# Editing a minibinder against an extensin-like protein

The target was an extensin-like protein from Phyllobacteriaceae.

Target sequence: MPAEESACRARLKVLGAEFEEVAPQRDAEGCALPFPLKLKRLTRSIDIEPDAVINCAAAEASARFAADVISSTAKAMFDEDLAAISQASAYVCRPRNGTRKLSEHAFGNALDIARFTLAKGTTIDVEPAPPEKNEKFLSSIRKAACGPFKTVLGPGSDADHALHFHLDLAPRRNGGTFCQ

Starting binder sequence: GVDYLEKLLKAKTPEELAKLIKEIAKTKDPEKEIEKILKEGDKEELKEAFYRIMANSGDFYDDMFKALFPDGKFTPERLAEFRLFVKLYFDAMK

Structure prediction before any mutation:
Amino acid sequence: MPAEESACRARLKVLGAEFEEVAPQRDAEGCALPFPLKLKRLTRSIDIEPDAVINCAAAEASARFAADVISSTAKAMFDEDLAAISQASAYVCRPRNGTRKLSEHAFGNALDIARFTLAKGTTIDVEPAPPEKNEKFLSSIRKAACGPFKTVLGPGSDADHALHFHLDLAPRRNGGTFCQ
Amino acid sequence: GVDYLEKLLKAKTPEELAKLIKEIAKTKDPEKEIEKILKEGDKEELKEAFYRIMANSGDFYDDMFKALFPDGKFTPERLAEFRLFVKLYFDAMK
Repeated sequence: MPAEESACRARLKVLGAEFEEVAPQRDAEGCALPFPLKLKRLTRSIDIEPDAVINCAAAEASARFAADVISSTAKAMFDEDLAAISQASAYVCRPRNGTRKLSEHAFGNALDIARFTLAKGTTIDVEPAPPEKNEKFLSSIRKAACGPFKTVLGPGSDADHALHFHLDLAPRRNGGTFCQ
Repeated sequence: GVDYLEKLLKAKTPEELAKLIKEIAKTKDPEKEIEKILKEGDKEELKEAFYRIMANSGDFYDDMFKALFPDGKFTPERLAEFRLFVKLYFDAMK
């Protein structure tokens, strides 16, 4: 195991993440995830449901973003900490719609989020026309995701992202971002 | 009456699940029917049912999205169907 992979896993444990190591993924279609994690919990207090198969870098970015930004925003707006995110997709070995190009999901480098669950039971779904308070929360999270993640898509980006956020760590020219 | 829990436990594909969701959406109180499935269903059995459906899917959430929005239009009726699916799936998988 590369030293950087071991260091990332150590940082995840410090964050209180819970994960299992699972078999490497390689596919004739070009999908690759050599050091996959089955992520069960982002931090000690924040769950990910269902469990997500993902690379360590995306797991760490997700755990930090959930704790540092999502939970803080939820506390400020709803007086509730974040309890869980509901993931729509993580590792998937499938070409992008309408292209032969693999998405970052094919490398375990992306996470799609469909729902946020807060500590007192409030749920906030990603959708095209959410209630006003939810819309403000979702807008704030989406804007803040740009930088920590290199690609941020959601409602209004295209029809395929109307009902979830897509967050990935794709390397981009000059360290830039693509956020819509 | 119709046993929606039994139908859920027998569903094998996103298309069969979408058909079930559409049936529930036509009832008098669709949200109450979803809550009944979640209350009466054994939690581990519900999770296993979803994992079986997911095993017959390449990208489960995307396949459910395509099944519930086959024309890509976000009508109030299709959004209500999708909300029923979202509640059932994520509450069962907690």

Every structure and binding outcome here was computed, and none was measured.

## 1. R83N

The first edit put asparagine in place of Arg83, a residue in the binder's helix 6 that formed a salt bridge with target Glu127.

The R83N mutant was predicted to bind the target far worse. No reliable bound arrangement emerged, so its contacts could not be read. Asparagine is short and neutral, and losing the charge pair was the likely cause. The starting sequence remained the working design.

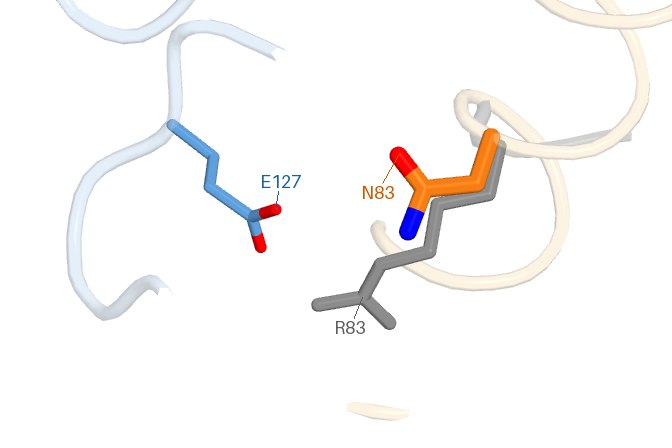
R83N beside target Glu127, with the old side chain in gray, the new one in orange and the target in blue. Only one of the repeated predictions is pictured each time, with dashes for its possible hydrogen bonds; a bond that most other predictions lack is treated as absent in the text.

## 2. V86D

Binder Val86, also in helix 6, only grazed target Arg115 and Asp125 before it became aspartate.

What V86D did, in the prediction, was sharply reduce binding. The binder could not be placed on the target with confidence. A carboxylate here may have been repelled by target Asp125 and nearby Glu127, outweighing any attraction to Arg115. Valine stayed.

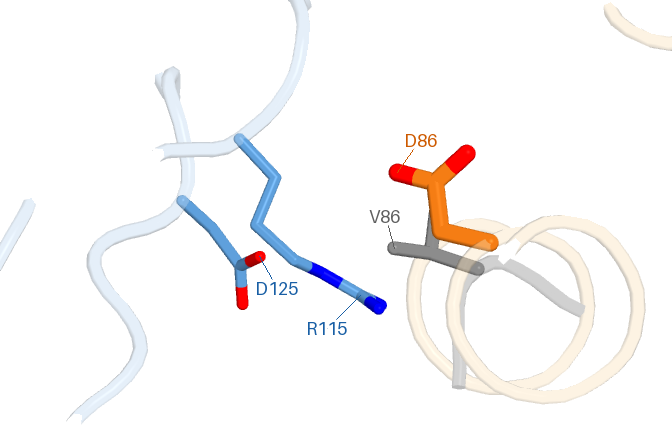
V86D with target Arg115 and Asp125.

## 3. R83Y

This mutant exchanged binder Arg83, the salt-bridge partner of target Glu127, for tyrosine.

For R83Y, the predicted outcome was a large loss of affinity. The ring lay against target Glu127 and Leu163, and binder Phe65 reached target Ala159, but these contacts did not compensate. Both a small and a large neutral residue had now fared badly, suggesting that the position needed its positive charge. Arginine was retained.

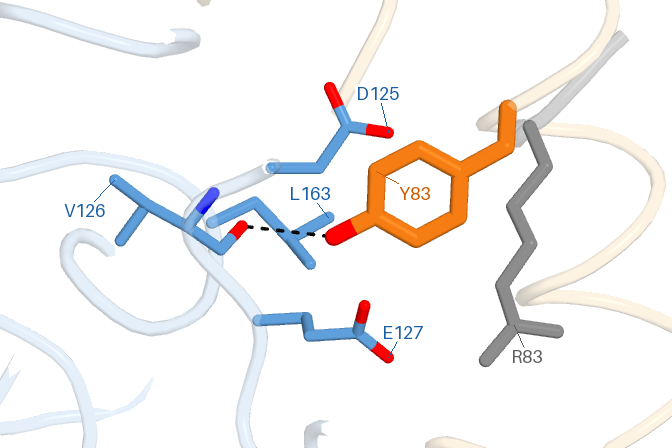
R83Y among target Asp125, Val126, Glu127 and Leu163.

## 4. F74I

Phe74, in a binder loop, rested on target Ala162. The edit replaced its ring with the smaller, branched side chain of isoleucine.

With F74I, predicted binding moved upward. Ile74 made only light contact with target Pro128, Ala162 and Leu163, while binder Asp59 came near the similarly charged target Asp112. These contacts did not explain the gain, though a smaller hydrophobic group may have let the loop settle more easily. F74I entered the working design.

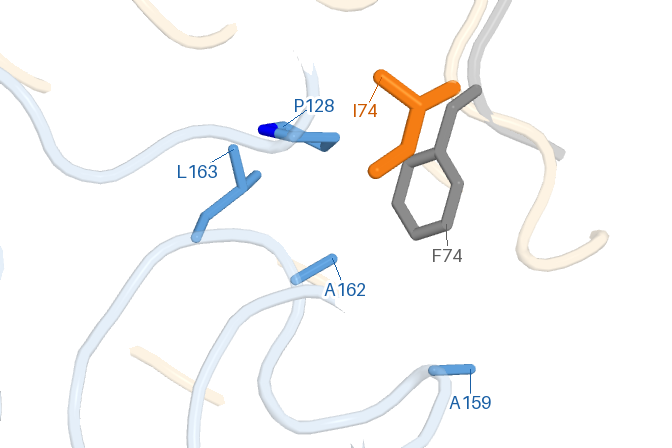
F74I near target Pro128, Ala159, Ala162 and Leu163.

## 5. K22R

Lys22, in binder helix 2, had no lasting contact with the target and was changed to arginine.

Modelled binding under K22R was essentially preserved. Arg22 found no partner either, as might be expected of a conservative swap away from the interface. Binder Asp59 no longer sat close to target Asp112, with no evident benefit. The edit was set aside.

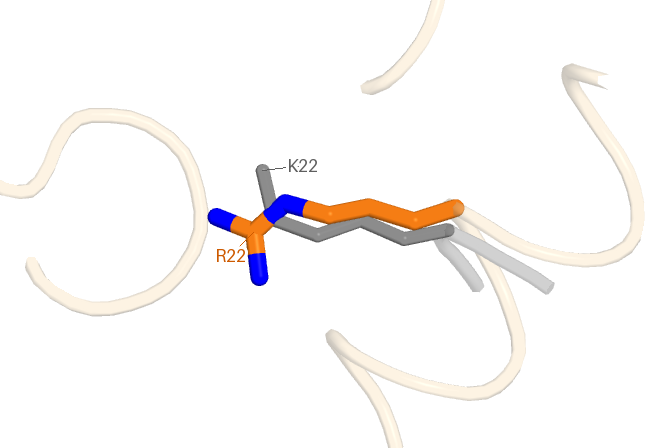
K22R, with no target residue near enough to draw.

## 6. D59G/F69D/K87R

Three binder residues changed together. In the loops, Asp59 touched target Val92 and lay near the like charge of Asp112, while Phe69 leaned on target Leu163. In helix 6, Lys87 brushed target Arg115.

Relative to the working design, predicted binding deteriorated. Gly59 only skimmed target Val92 and Arg94, Asp69 made no stable contact, and Arg87 stayed at the fringe of target Arg115. Binder Leu79 met target Pro128, but binder Asp62 approached the negative target Asp112, and binder Lys94 left target Glu49. Removing hydrophobic cover from Leu163 was one plausible cost, although no edit was tested alone. None was kept.

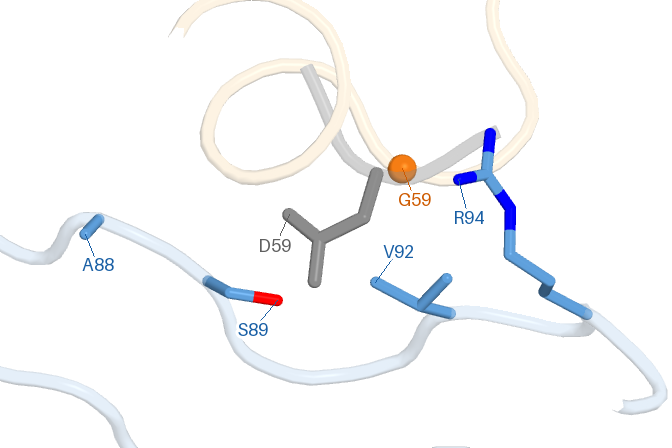
D59G with target Ala88, Ser89, Val92 and Arg94.

## 7. D63K

Asp63, in binder helix 5, formed a salt bridge with target Arg94. Lysine reversed its charge.

The D63K mutant was predicted to bind worse. Lys63 held no consistent contact, and binder Asp59 drew away from target Val92 and Asp112. The salt bridge had probably helped hold this stretch of the binder against the target loop, which a second positive charge could not do. Asp63 stayed.

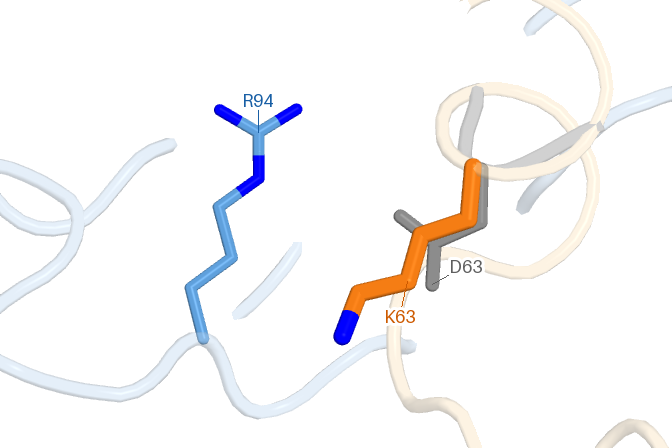
D63K beside target Arg94.

## 8. D62N/F65R/V86R

These edits spanned two binder helices. In helix 5, Asp62 sat near another negative residue, target Asp160, and Phe65 rested on target Leu163. In helix 6, Val86 scarcely reached target Arg115.

What D62N/F65R/V86R did was boost predicted binding. Neutral Asn62 lightly touched target Asp112, Asp160 and His164. Arg65 kept the contact with target Leu163 and engaged Asp160 through both a salt bridge and a hydrogen bond to its backbone. Arg86, although close to the positive target Arg115, formed salt bridges with target Asp125 and Glu127 and a hydrogen bond to the Val126 backbone.

Elsewhere, new hydrogen bonds linked binder Asp59 to target Ser89 and binder Tyr61 to the backbone of target Leu163, while binder Phe90 lost target Gln87. Removing an acid and adding two arginines probably suited these acidic target residues, which would also fit the earlier result for V86D. The credit could not be divided, and all three edits were carried forward.

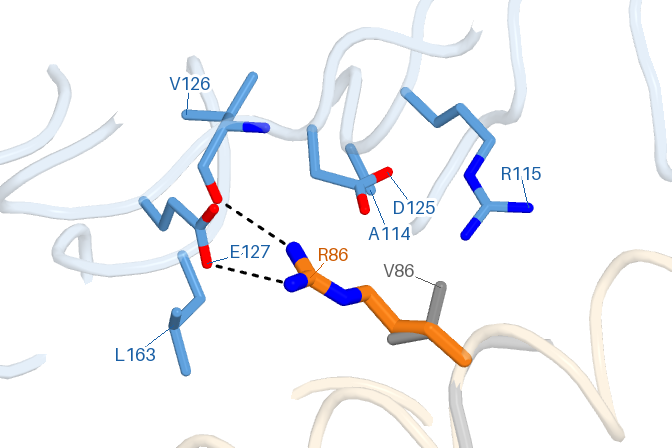
V86R among target Ala114, Arg115, Asp125, Val126, Glu127 and Leu163.

## 9. D91E

Binder Asp91, in helix 6, had paired with target Arg115 in the starting design but by now touched it only faintly. It was lengthened to glutamate.

For D91E, the predicted outcome was no appreciable change in affinity. Glu91 remained just as loosely associated with Arg115, so the extra reach apparently offered nothing. The edit was not adopted.

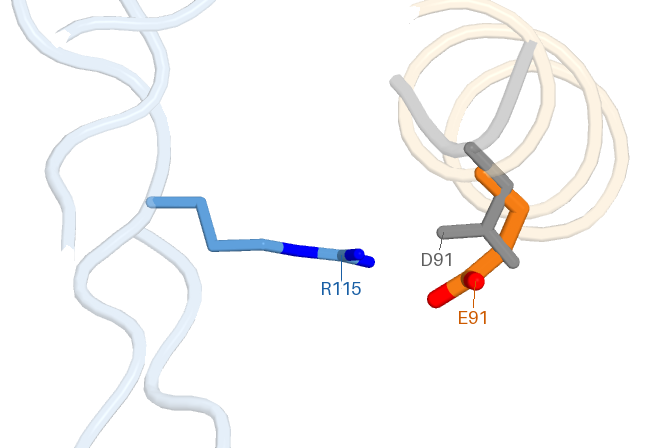
D91E beside target Arg115.

## 10. Y89W

Tyr89, in binder helix 6, lay against target Pro50 and was enlarged to tryptophan.

With Y89W, computed binding moved in neither direction. Trp89 covered the same proline, and binder Tyr61 picked up a contact with target His164. Aromatic faces pair well with proline rings, and either side chain seemed adequate. Tyrosine stayed.

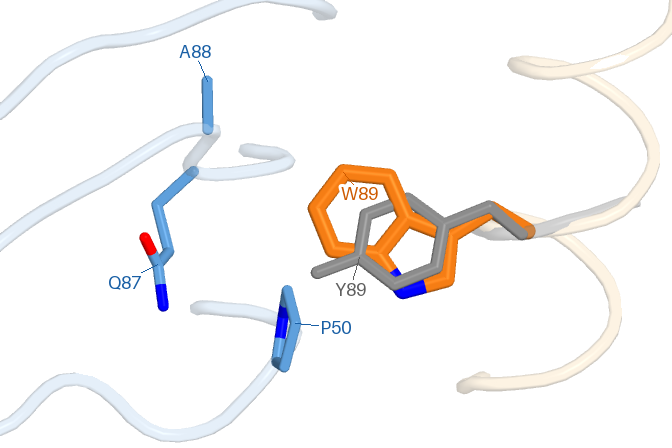
Y89W with target Pro50, Gln87 and Ala88.

## 11. E15K

Glu15, in binder helix 2, made no persistent contact with the target. The edit turned it into lysine.

Predicted binding under E15K was preserved. Lys15 also stayed clear of the interface, suggesting that added positive charge was of little use without an acidic partner in reach. The working design was unchanged.

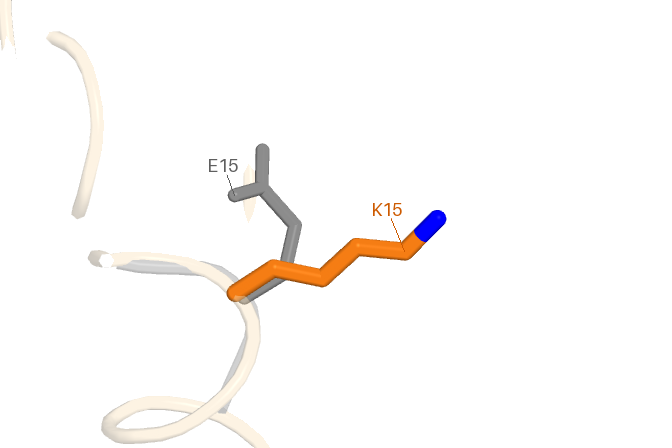
E15K, too far from the target for any of its residues to appear.

## 12. F90M

Phe90, in binder helix 6, spread across target Pro50, Ser86, Ala114 and Arg115. Methionine took its place.

Relative to the working design, modelled binding persisted about unchanged. Met90 retained only Ser86 and Arg115. Binder Met93 lost target Pro50, and binder Tyr61 and Arg86 lost their hydrogen bonds to the target backbone. The thinner contacts did not account for the even result, though a flexible hydrophobic chain may have filled the space well enough. Phe90 was retained.

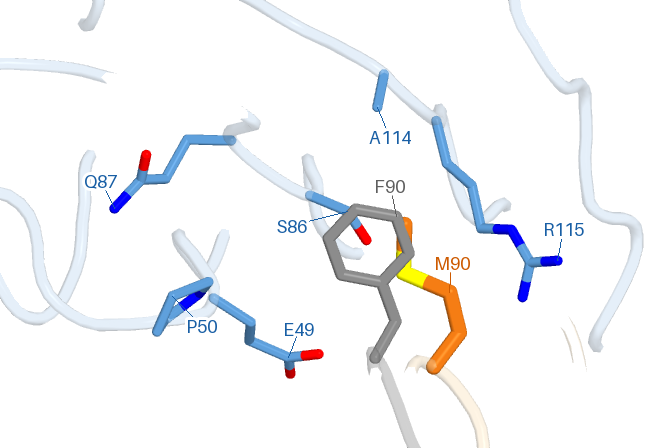
F90M with target residues including Pro50, Ser86, Ala114 and Arg115.

## 13. F82V/F90L/K94R

In binder helix 6, Phe82 pressed on target Leu163, and Phe90 on target Pro50, Ser86, Ala114 and Arg115. Both became smaller aliphatic residues, while the binder's terminal Lys94, which touched target Glu49, became arginine.

This mutant was predicted to bind far worse. Val82 still reached Leu163, Leu90 kept only Arg115, and Arg94 of the binder gained a salt bridge with Glu49. Binder Tyr61 and Arg65 lost hydrogen bonds to the target backbone. Binder Arg86 gained one to target Leu163 but lost its salt bridge with Glu127. Removing both rings may have unsettled the interface more than a terminal charge pair could repay, though no single edit could be blamed. All were dropped.

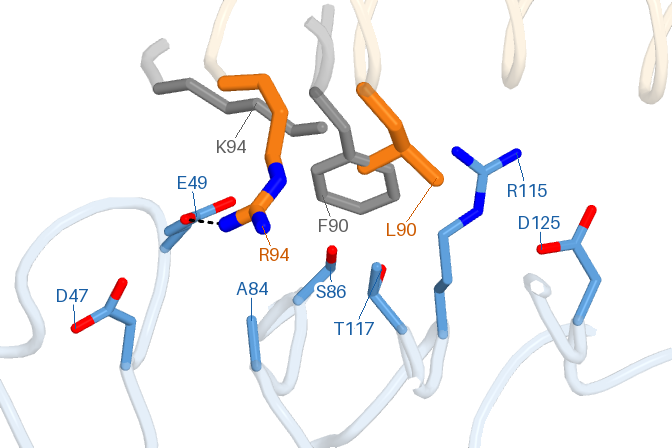
F90L and K94R with target residues including Glu49, Ser86 and Arg115.

## 14. F82D

Here binder Phe82 alone changed, its ring against target Leu163 giving way to aspartate.

The effect of F82D was to reduce predicted binding greatly. Asp82 hardly reached the leucine. Binder Asp59 lost its hydrogen bond to target Ser89, and binder Tyr61 lost both target Ala114 and its bond to the Leu163 backbone. New hydrogen bonds from binder Arg86 to the backbones of target Ala114 and Leu163 did not make up for this. A carboxylate was probably costly to bury beside leucine, and both mutants at position 82 were consistent with a need for hydrophobic bulk. Phe82 stayed.

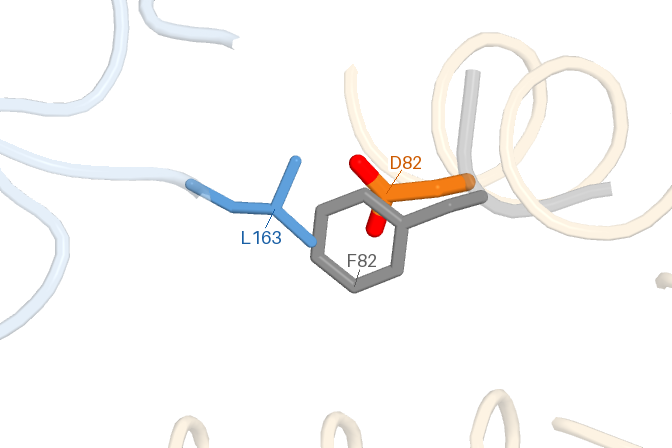
F82D beside target Leu163.

## 15. R65W/R86Y/K87Y

Three positive binder residues became aromatic. Arg65 had engaged target Asp160 and Leu163, Arg86 had bonded with target Asp125, Glu127 and the Val126 backbone, and Lys87 had grazed target Arg115.

The predicted outcome was a large loss of affinity. Trp65 lay on target Ala159, Tyr86 on target Ala114 and Leu163, and Tyr87 just reached Arg115. Binder Tyr61 traded its contacts with target Ala114 and the Leu163 backbone for His164, and binder Asp59 lost target Ser89. The rings probably could not replace the arginines' salt bridges, although the edits were not separated. None was carried forward.

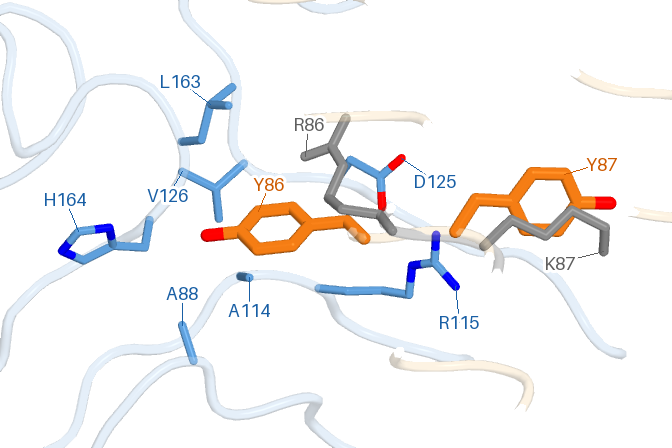
R86Y and K87Y with target residues including Ala114, Arg115, Asp125 and Leu163.

## 16. G58D

Gly58, in a binder loop, made glancing contact with target Val92 and Arg94. It became aspartate.

With G58D, predicted binding stayed about level. Asp58 settled against Arg94 without forming a salt bridge, while binder Phe90 left target Pro50 and binder Lys94 left target Glu49. The small gain and losses may have offset one another. Glycine was kept.

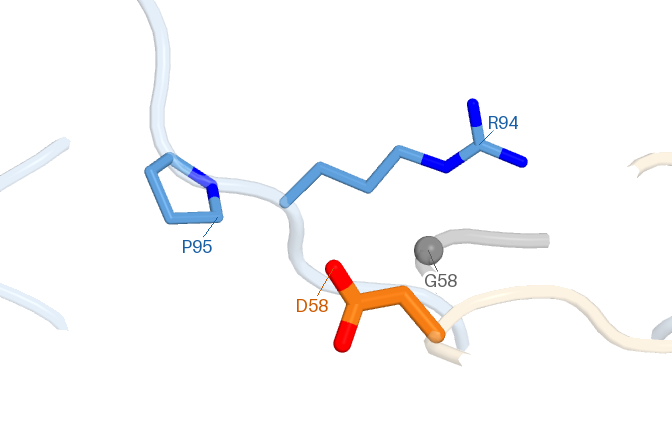
G58D near target Arg94 and Pro95.

## 17. M54T

Met54, in binder helix 4, had no sustained contact with the target and was replaced by threonine.

Computed binding under M54T was improved. Thr54 did not engage the target either, but binder Ile74 now sat more firmly on target Leu163. No direct contact explained the gain, which may have come from a shift in the binder's own packing. M54T joined the working design.

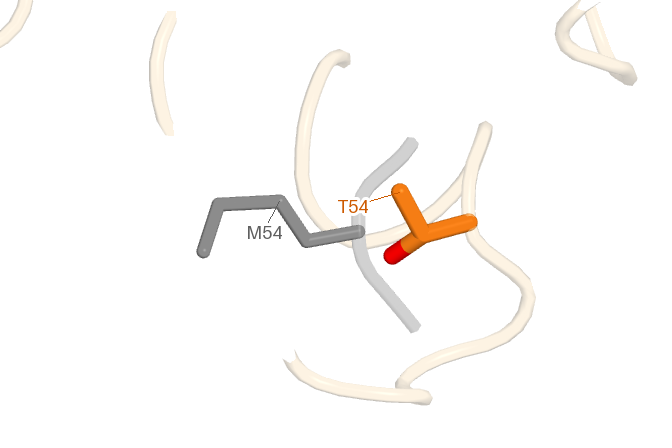
M54T, with no target residue close enough to show.

## The final design and what the target favored

The best design carried M54T/D62N/F65R/F74I/V86R. It was predicted to bind far better than the start, with a confidently modelled interface.

Final binder sequence: GVDYLEKLLKAKTPEELAKLIKEIAKTKDPEKEIEKILKEGDKEELKEAFYRITANSGDFYNDMRKALFPDGKITPERLAEFRLFRKLYFDAMK

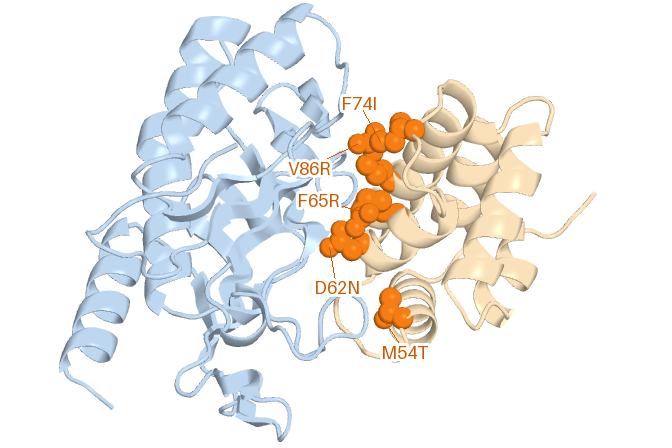
The final complex, with the target in pale blue, the binder in pale orange and the side chains that differ from the start as orange spheres.

The predictions favored hydrophobic cover around target Leu163, supplied by binder Tyr61, Phe69, Ile74 and Phe82. A large ring appeared to suit position 82, whereas isoleucine did better than phenylalanine at 74. The patch around target Pro50 and Ser86 was more forgiving, accepting tyrosine or tryptophan at binder position 89 and phenylalanine or methionine at 90.

Around these patches, the predictions favored locally matched charges: binder Arg83 facing target Glu127, Arg86 facing target Asp125 and Glu127, Arg65 and a neutral residue 62 facing target Asp160, and Asp63 facing target Arg94. Single edits supported the choices at 63 and 83, while the gains at 62, 65 and 86 were seen only together.

The changes to avoid, by the same predictions, were acids at binder positions 82 and 86, a positive charge at 63, and neutral replacements for the salt-bridging arginines, even when those replacements made new contacts of their own.